Edits to a minibinder against a DUF4174 protein

A tryptophan, set in a loop between a glutamate and a glutamine, is the most distinctive residue at this site on a DUF4174 domain-containing protein from Paracoccaceae. The binder is a 70-residue helical miniprotein. Nothing here comes from an assay: structures and effects on binding alike are a model's predictions.

Target sequence: MKFVTSILFTALCATHVVASDADTIFLDVTPSTDIGAYEWQNRVLVVFANSDRDPRLQDQLAMINEEVEALRERDVVVAIDTNPAMKSKLRTTFRPHGFMILLIGKDGHKALRKPFPWDIREISRTIDKMPMRQQEMRQDN

Starting binder: SQEEYDANMRRLLELMREFKAAKRRLDADPDDEAARARIAELRVEMQEILVRTGMGGFSSPAGARELLNQ

Structure prediction before any mutation:
Amino acid sequence: MKFVTSILFTALCATHVVASDADTIFLDVTPSTDIGAYEWQNRVLVVFANSDRDPRLQDQLAMINEEVEALRERDVVVAIDTNPAMKSKLRTTFRPHGFMILLIGKDGHKALRKPFPWDIREISRTIDKMPMRQQEMRQDN
Amino acid sequence: SQEEYDANMRRLLELMREFKAAKRRLDADPDDEAARARIAELRVEMQEILVRTGMGGFSSPAGARELLNQ
């Protein structure tokens, strides 16, 4: 039957963010998650850490959670991968070493890569310099 | 010229809206051959615009890597 609640309970795994509203910018990362699904639709901020206890991850997530609307306005979705043993498609694609963030444009280009946490205002500034973003703001998309 | 650039950017955004719509159709029905064909056409045209405008001149892995290291 028409049960949104069944979707909410299919993912009791610790890697899923509990989000009942579907308006979250955080992706449900699985071993098969592929950023190609977001080509021409979203920018992707990928965050890698070797553990969910990494202080750099904690700092980065805190910054993201304080600036969710700035990221959403720029069509950014966030993929968090804290388990190297999963050998996810994200990891085979980007081959991170320890903590790393990547910003991927809508055309698939790697616009930013940092081995340390990066301020959302700086990430937003990087996006706002993209010609595609400047045109989006002009067209009121 | 600036006018040509602006026209290409407007076209690109229009194509991206169509791509999103076609992608939703295909996600809802993987057997939608019209949506699949349209996605393929859109990818080609969007890539041509990136090349023509120089906006995606960093779409190669080597070019993207150099930008990330700034």

Edits always refer to the binder, and each variant is built on and compared with the best design so far.

Q: The model cannot place the starting design on the target with confidence, so its first-helix L13 has no reliable contacts. What does L13H do?

A: The variant ranks lower and is dropped. Its placement is still uncertain, so there are no contacts to explain the decline.

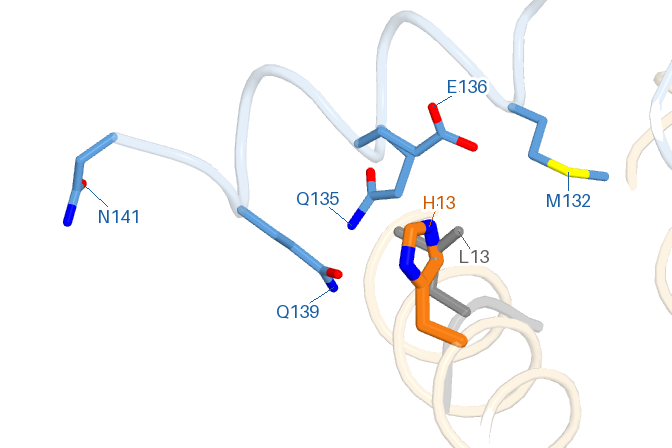
L13H near target Q135, E136 and Q139, with the old side chain gray, the new one orange and target residues blue. These views use one predicted model apiece and draw its polar contacts as dashes; the discussion ignores those that don't recur across predictions.

Q: What does L13V do at the same position?

A: It gives a far better predicted binder, and V13 is carried forward. The binder now has a defined pose, with V13 against Q135, E136 and Q139 on a target helix. A short, branched, nonpolar side chain probably fits against their carbon atoms better than leucine or histidine does.

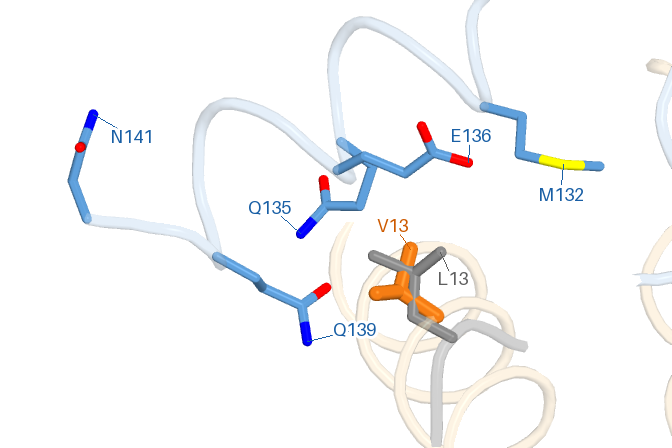
L13V with target M132, Q135, E136 and Q139.

Q: Binder A62 lies in a loop and has no lasting contact with the target. How does A62D fare?

A: It ranks about level and is not adopted. The aspartate finds no partner either, which may be why its charge matters little.

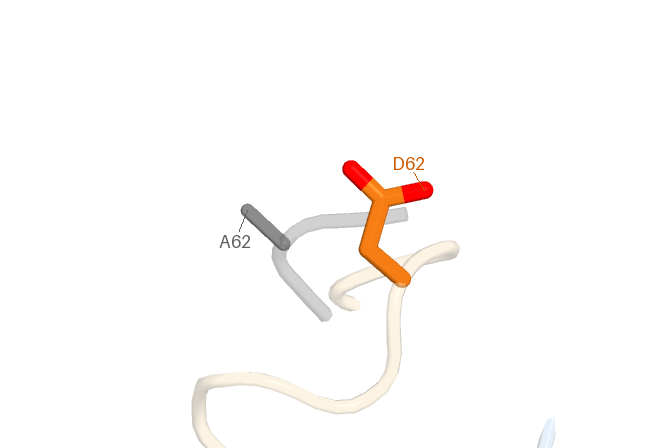
A62D, with the old binder laid onto the new pose and no target residue near enough to draw.

Q: In the same loop, binder M55 rests against target P131. What follows from M55E+A62D?

A: The modelled interface improves, and both edits are kept. E55 still rests on P131, the pose shifts, and the backbone of binder G57 gains a hydrogen bond to target D107. Since A62D alone changed little, M55E is the likelier cause, perhaps keeping the proline contact while better suiting a partly exposed position.

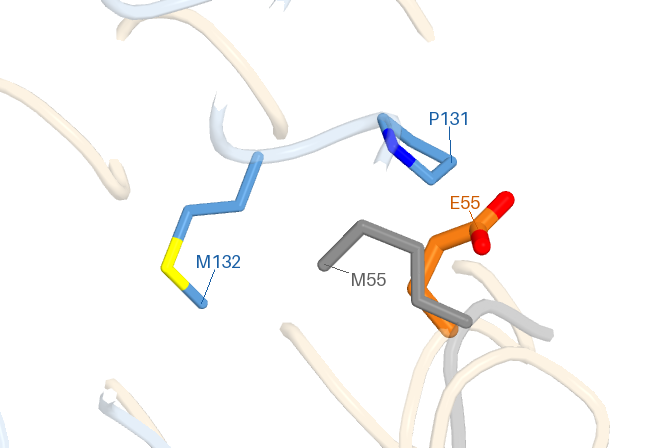
M55E beside target P131 and M132.

Q: Binder R17, in the first helix, lies against target Q139 and hydrogen-bonds to its backbone. Binder Q47 in the second helix and F58 in the loop have no steady contacts. What about R17K+Q47E+F58N?

A: This variant is more likely to bind, by the model, and all three edits carry forward. Yet K17 only grazes target Q139 and D140, E47 sits near the like charge of target E39, N58 stays unengaged, and binder G57 loses its hydrogen bond. The contacts do not explain the gain, and no single edit can be credited.

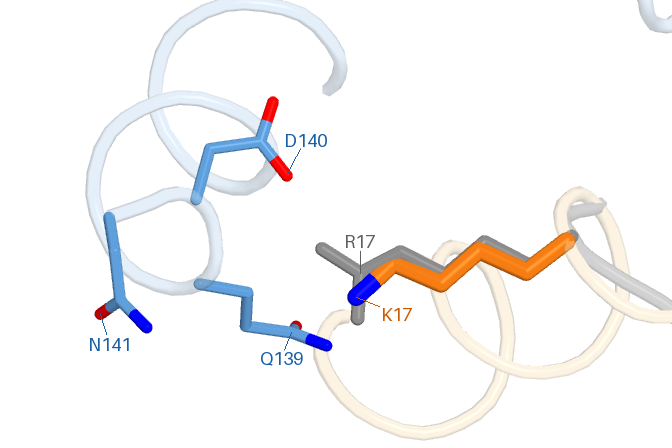
R17K near target Q139 and D140.

Q: Binder M9, in the first helix, lies on target P131 and Q135. Binder R43, in the second, forms a salt bridge with target E39, and loop residue S60 brushes target H109. How does M9L+R43H+S60T compare?

A: It ranks far lower and is discarded. The pose shifts and binder L12 meets target W40. L9 keeps the methionine's partners, T60 skims target K110, and H43 only grazes target E39 and W40. Histidine is shorter than arginine and mostly uncharged, so the lost salt bridge is a plausible cause, though not an isolated one.

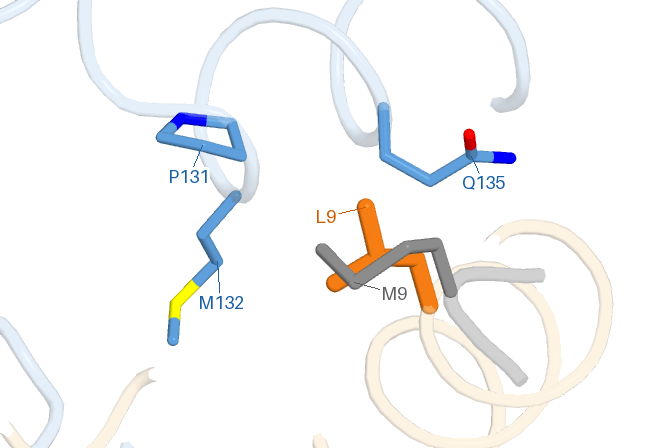
M9L with target P131, M132 and Q135.

Q: Binder E14, in the first helix, hydrogen-bonds to target Q139, while R43 pairs with target E39 and S60 brushes target H109. What does E14G+R43H+S60H do?

A: It is a poorer predicted binder and is set aside. G14 hardly reaches Q139, H60 has no steady contact, and binder L67 leaves target K110. H43 hydrogen-bonds to target W40, which may not make up for the lost polar contacts. Glycine could also loosen the helix.

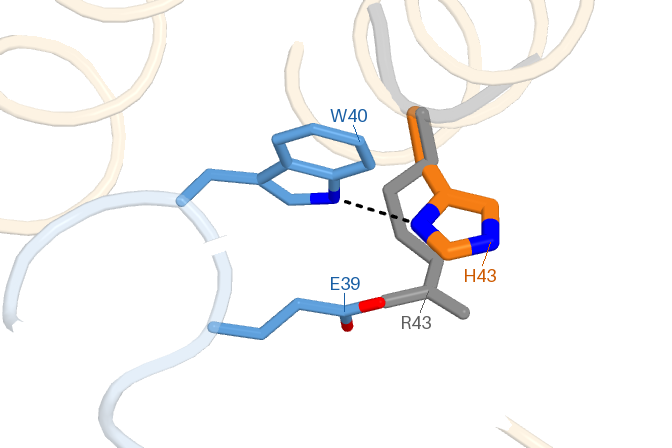
R43H with target E39 and W40.

Q: Binder V13 sits against target Q135, E136 and Q139, and M16, a turn along, against target W40, M132 and E136. In the third helix, binder A64 touches target K110. What comes of V13F+M16Y+A64I?

A: The modelled interface deteriorates sharply, and the edits are dropped. No reliable pose remains. Each edit enlarges a contacting side chain, so crowding is a reasonable guess, but its source is unclear.

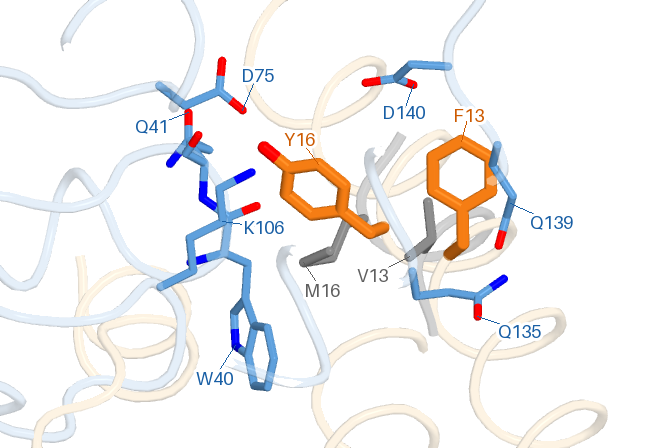
V13F+M16Y laid onto the earlier design's pose, near target W40, Q41, Q135 and Q139.

Q: In the binder's first helix, R10 lies against target Q139, and F19 against target W40 and Q41. How does R10K+F19Q fare?

A: It is much less likely to bind, by the model, and is not kept. K10 only skims target Q135 and Q139. Q19 hydrogen-bonds to Q41 but gives up W40. Binder L12 meets W40 and the binder's M16 backbone bonds to Q41, while binder L67 leaves target K110. Either edit could be responsible.

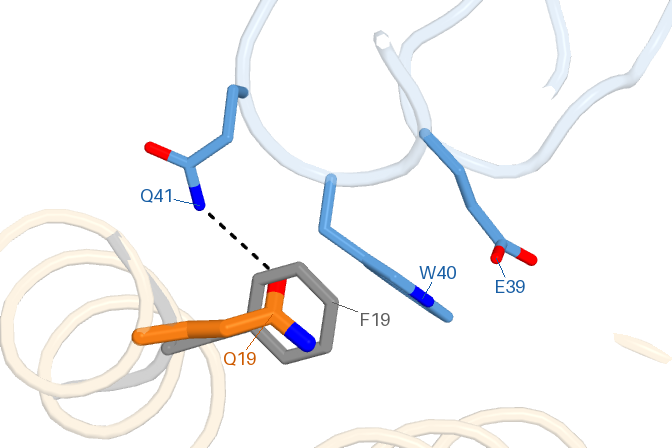
F19Q with target E39, W40 and Q41.

Q: What happens with F19Q alone, replacing the ring that touches target W40 and Q41?

A: It too ranks far lower and is dropped. The pose shifts, Q19 and the binder's M16 backbone hydrogen-bond to Q41, and binder M9 reaches target M132. This edit is enough for a large loss, suggesting that hydrogen bonds, for which water competes, cannot replace phenylalanine's packing against the tryptophan.

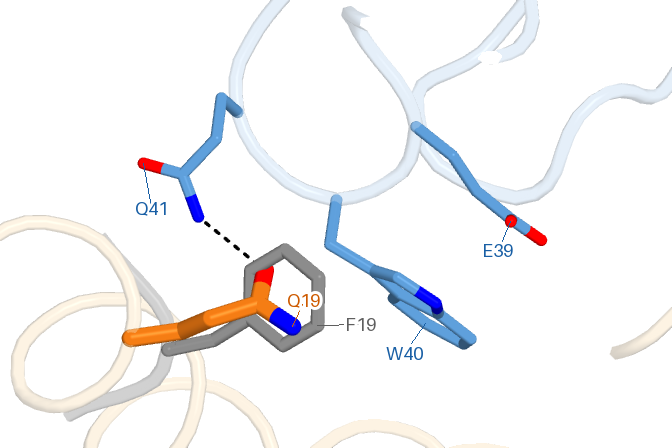
F19Q as a single edit, beside target W40 and Q41.

Q: Binder V44, in the second helix, has no steady target contact. What does F19Q+V44R give, again replacing the ring beside target W40?

A: The result is a much poorer predicted binder, also discarded. R44 finds no partner. Q19 and the binder's M16 backbone again bond to target Q41, binder L12 meets W40, and binder L67 leaves target K110. The missing ring probably accounts for the loss.

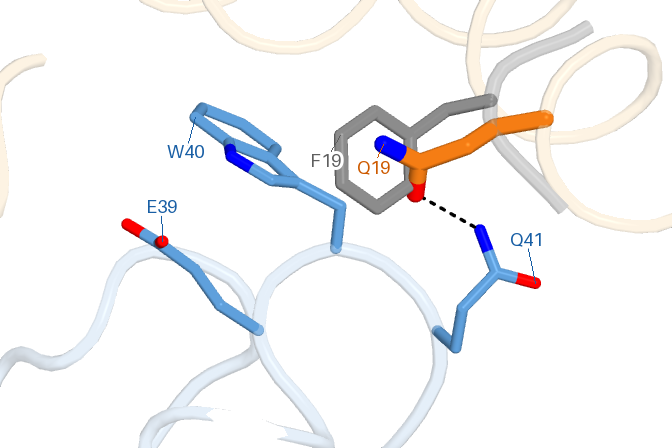
F19Q in the variant with V44R, near target E39, W40 and Q41.

Q: Binder L12, in the first helix, grazes target W40 and M132. F19 lies on target W40 and Q41, and S60 brushes target H109. What about L12P+F19Y+S60E?

A: The variant ranks far lower and is not adopted. The model can no longer place it reliably. Proline lacks the backbone NH that a helix needs and may distort this one, so tyrosine at 19 cannot be judged separately.

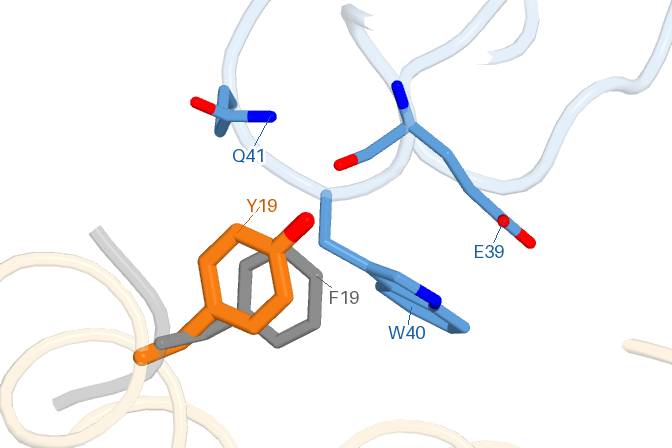
F19Y laid onto the earlier design's pose, with target W40 and Q41.

Q: Binder M9 contacts target P131 and Q135, M16 contacts target W40, M132 and E136, and A64 contacts target K110. How does M9K+M16E+A64L do?

A: Binding becomes far less likely, by the model, and the edits are dropped. There is no trustworthy pose. Charges replace two nonpolar contact residues, and E16 would face the like charge of target E136, though the larger L64 may contribute too.

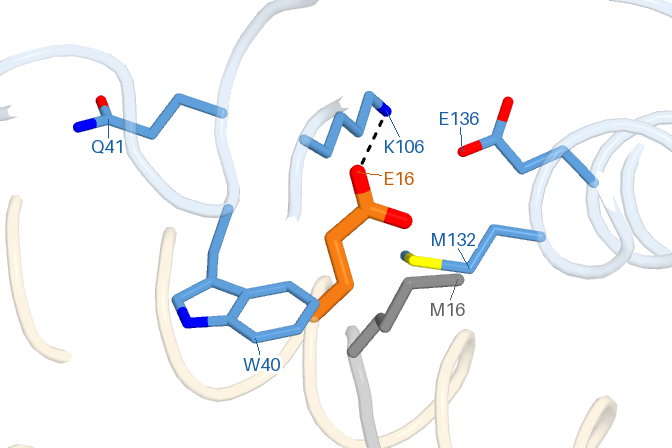
M16E with target W40, K106, M132 and E136.

Q: Binder L50, in the second helix, rests on target W40 and D107, and L67, in the third, on target K110. What follows from L50A+L67V?

A: The modelled interface deteriorates greatly, so both leucines stay. A50 scarcely reaches W40 and V67 loses K110. Binder M9 and L12 gain contacts with target M132 and W40 respectively, while binder E55 nears the like charge of D107. The shorter side chains probably leave gaps, but their effects cannot be separated.

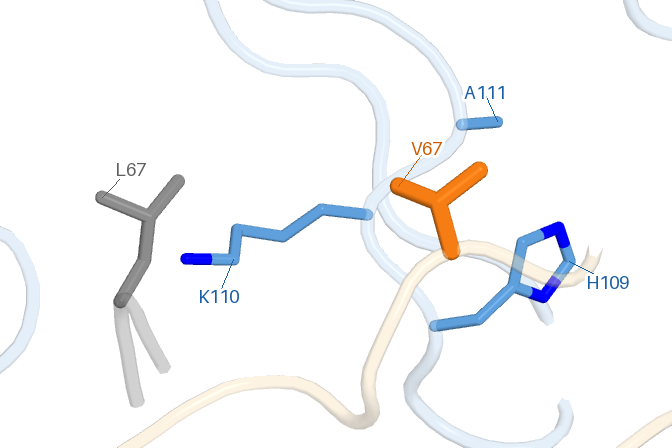
L67V, with the old binder laid onto the new pose, near target H109, K110 and A111.

Q: Binder V13 meets target Q135, E136 and Q139, K23 in the first helix lies against target Q41, and A64 touches target K110. What does V13N+K23F+A64L do?

A: It makes a far poorer predicted binder and is set aside. No dependable pose is found. Asparagine is close to valine in size but polar, and may not suit this packed position, though either other edit could share the blame.

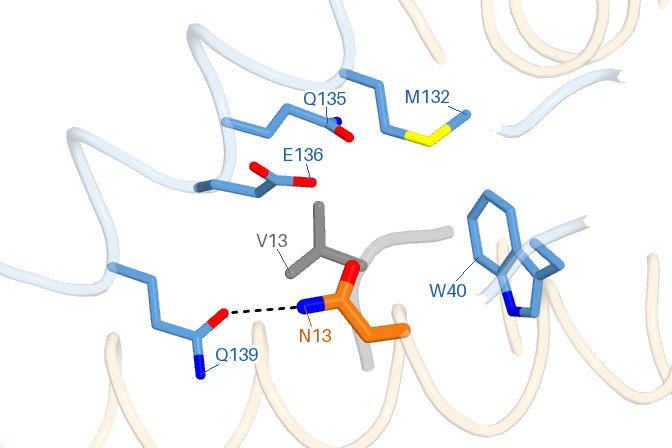
V13N with target Q135, E136 and Q139.

Q: Binder R10 rests on target Q139, F19 on target W40 and Q41, and S60 brushes target H109. How does R10N+F19L+S60G compare?

A: It ranks much lower and is discarded. Its placement is uncertain. Leucine is nonpolar but lacks a flat ring, which may matter beside W40, although the accompanying edits leave that unproven.

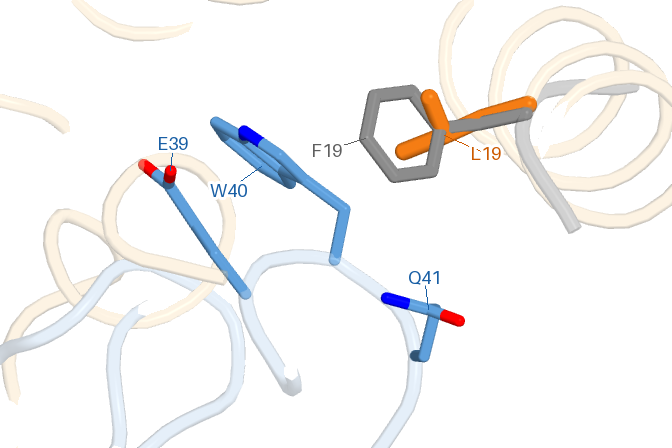
F19L laid onto the earlier design's pose, near target W40 and Q41.

Q: What does R10P do on its own, replacing the arginine that lies against target Q139?

A: The variant is far less likely to bind, by the model, and is dropped. P10 touches target Q135 instead. Binder Y5, M9 and L12 gain contacts with target P131, M132 and W40 respectively, but binder E55 leaves P131 and L67 leaves target K110. Proline lacks arginine's reach and probably strains the helix.

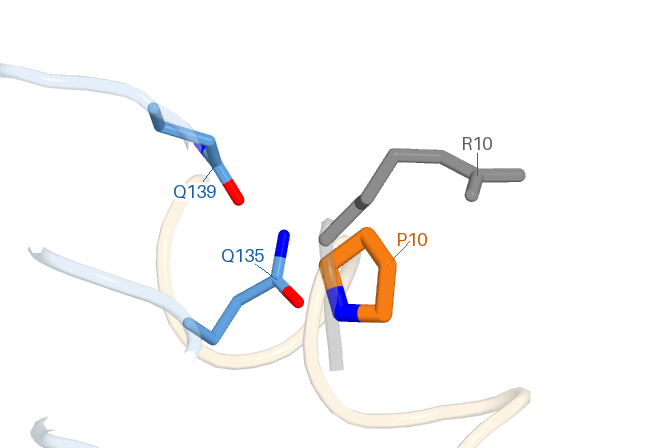
R10P with target Q135 and Q139.

Q: Binder A40, in the second helix, makes no steady contact with the target. What about A40E?

A: The modelled interface is essentially unchanged, and the alanine stays. The glutamate also has no partner, presumably because it lies outside the interface.

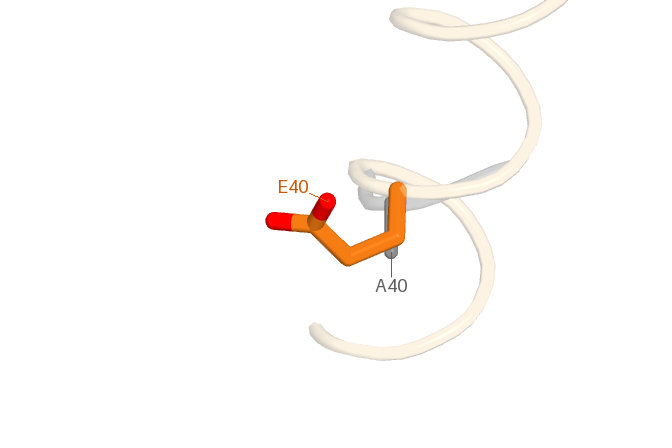
A40E, with no target residue close enough to draw.

Q: Binder R10 lies against target Q139, K17 grazes target Q139 and D140, and E47 sits near target E39. What comes of R10Q+K17L+E47G?

A: It is a much poorer predicted binder and is not kept. Q10 retains Q139, but L17 and G47 have no steady contacts. The pose shifts: binder L12 meets target W40, M16 meets target K106, and L67 leaves target K110. Removing the like-charge pairing is not enough here, perhaps because glycine weakens the second helix or the lost positive charges mattered.

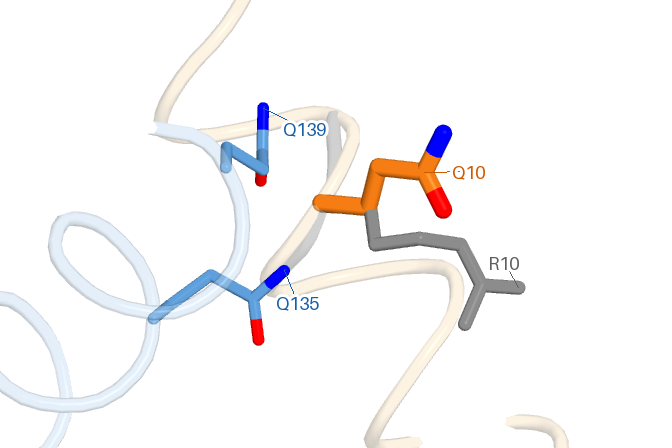
R10Q with target Q135 and Q139.

The best design overall carries L13V+R17K+Q47E+M55E+F58N+A62D. It ranks far higher than the start and has a confidently predicted interface.

Final binder: SQEEYDANMRRLVELMKEFKAAKRRLDADPDDEAARARIAELRVEMEEILVRTGEGGNSSPDGARELLNQ

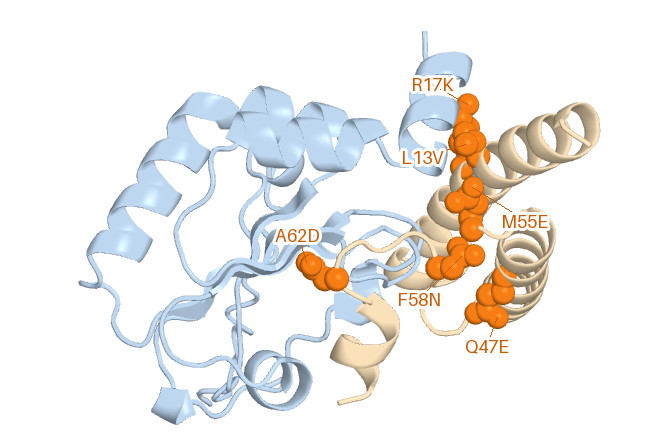
The final complex, with the target pale blue, the binder pale orange and side chains that differ from the start as orange spheres.

The predictions favor a binder that surrounds target W40 with nonpolar side chains, here M16, F19, M46 and L50, and lays its first helix along the target helix running from P131 to Q139. Single edits give the firmest evidence: a compact valine at binder position 13 against target Q135, E136 and Q139, phenylalanine rather than glutamine at 19, and arginine rather than proline at 10.

With less certainty, they favor binder M9 and E55 at target P131, E14 hydrogen-bonding to target Q139, K23 along target Q41, and a positive R43 opposite target E39. In the binder's third helix, a small A64 and a full-length L67 meet target K110, while L68 rests on target F94 and G108.

The changes to avoid, by the model, are proline in the first helix and polar replacement of the ring beside target W40. Combined edits also caution against helical glycines, bulk or charge at binder positions 13 and 16, larger side chains at 64, and shortened interface leucines. Negative charge at binder positions 40 and 62, which make no steady target contact, appears to be tolerated.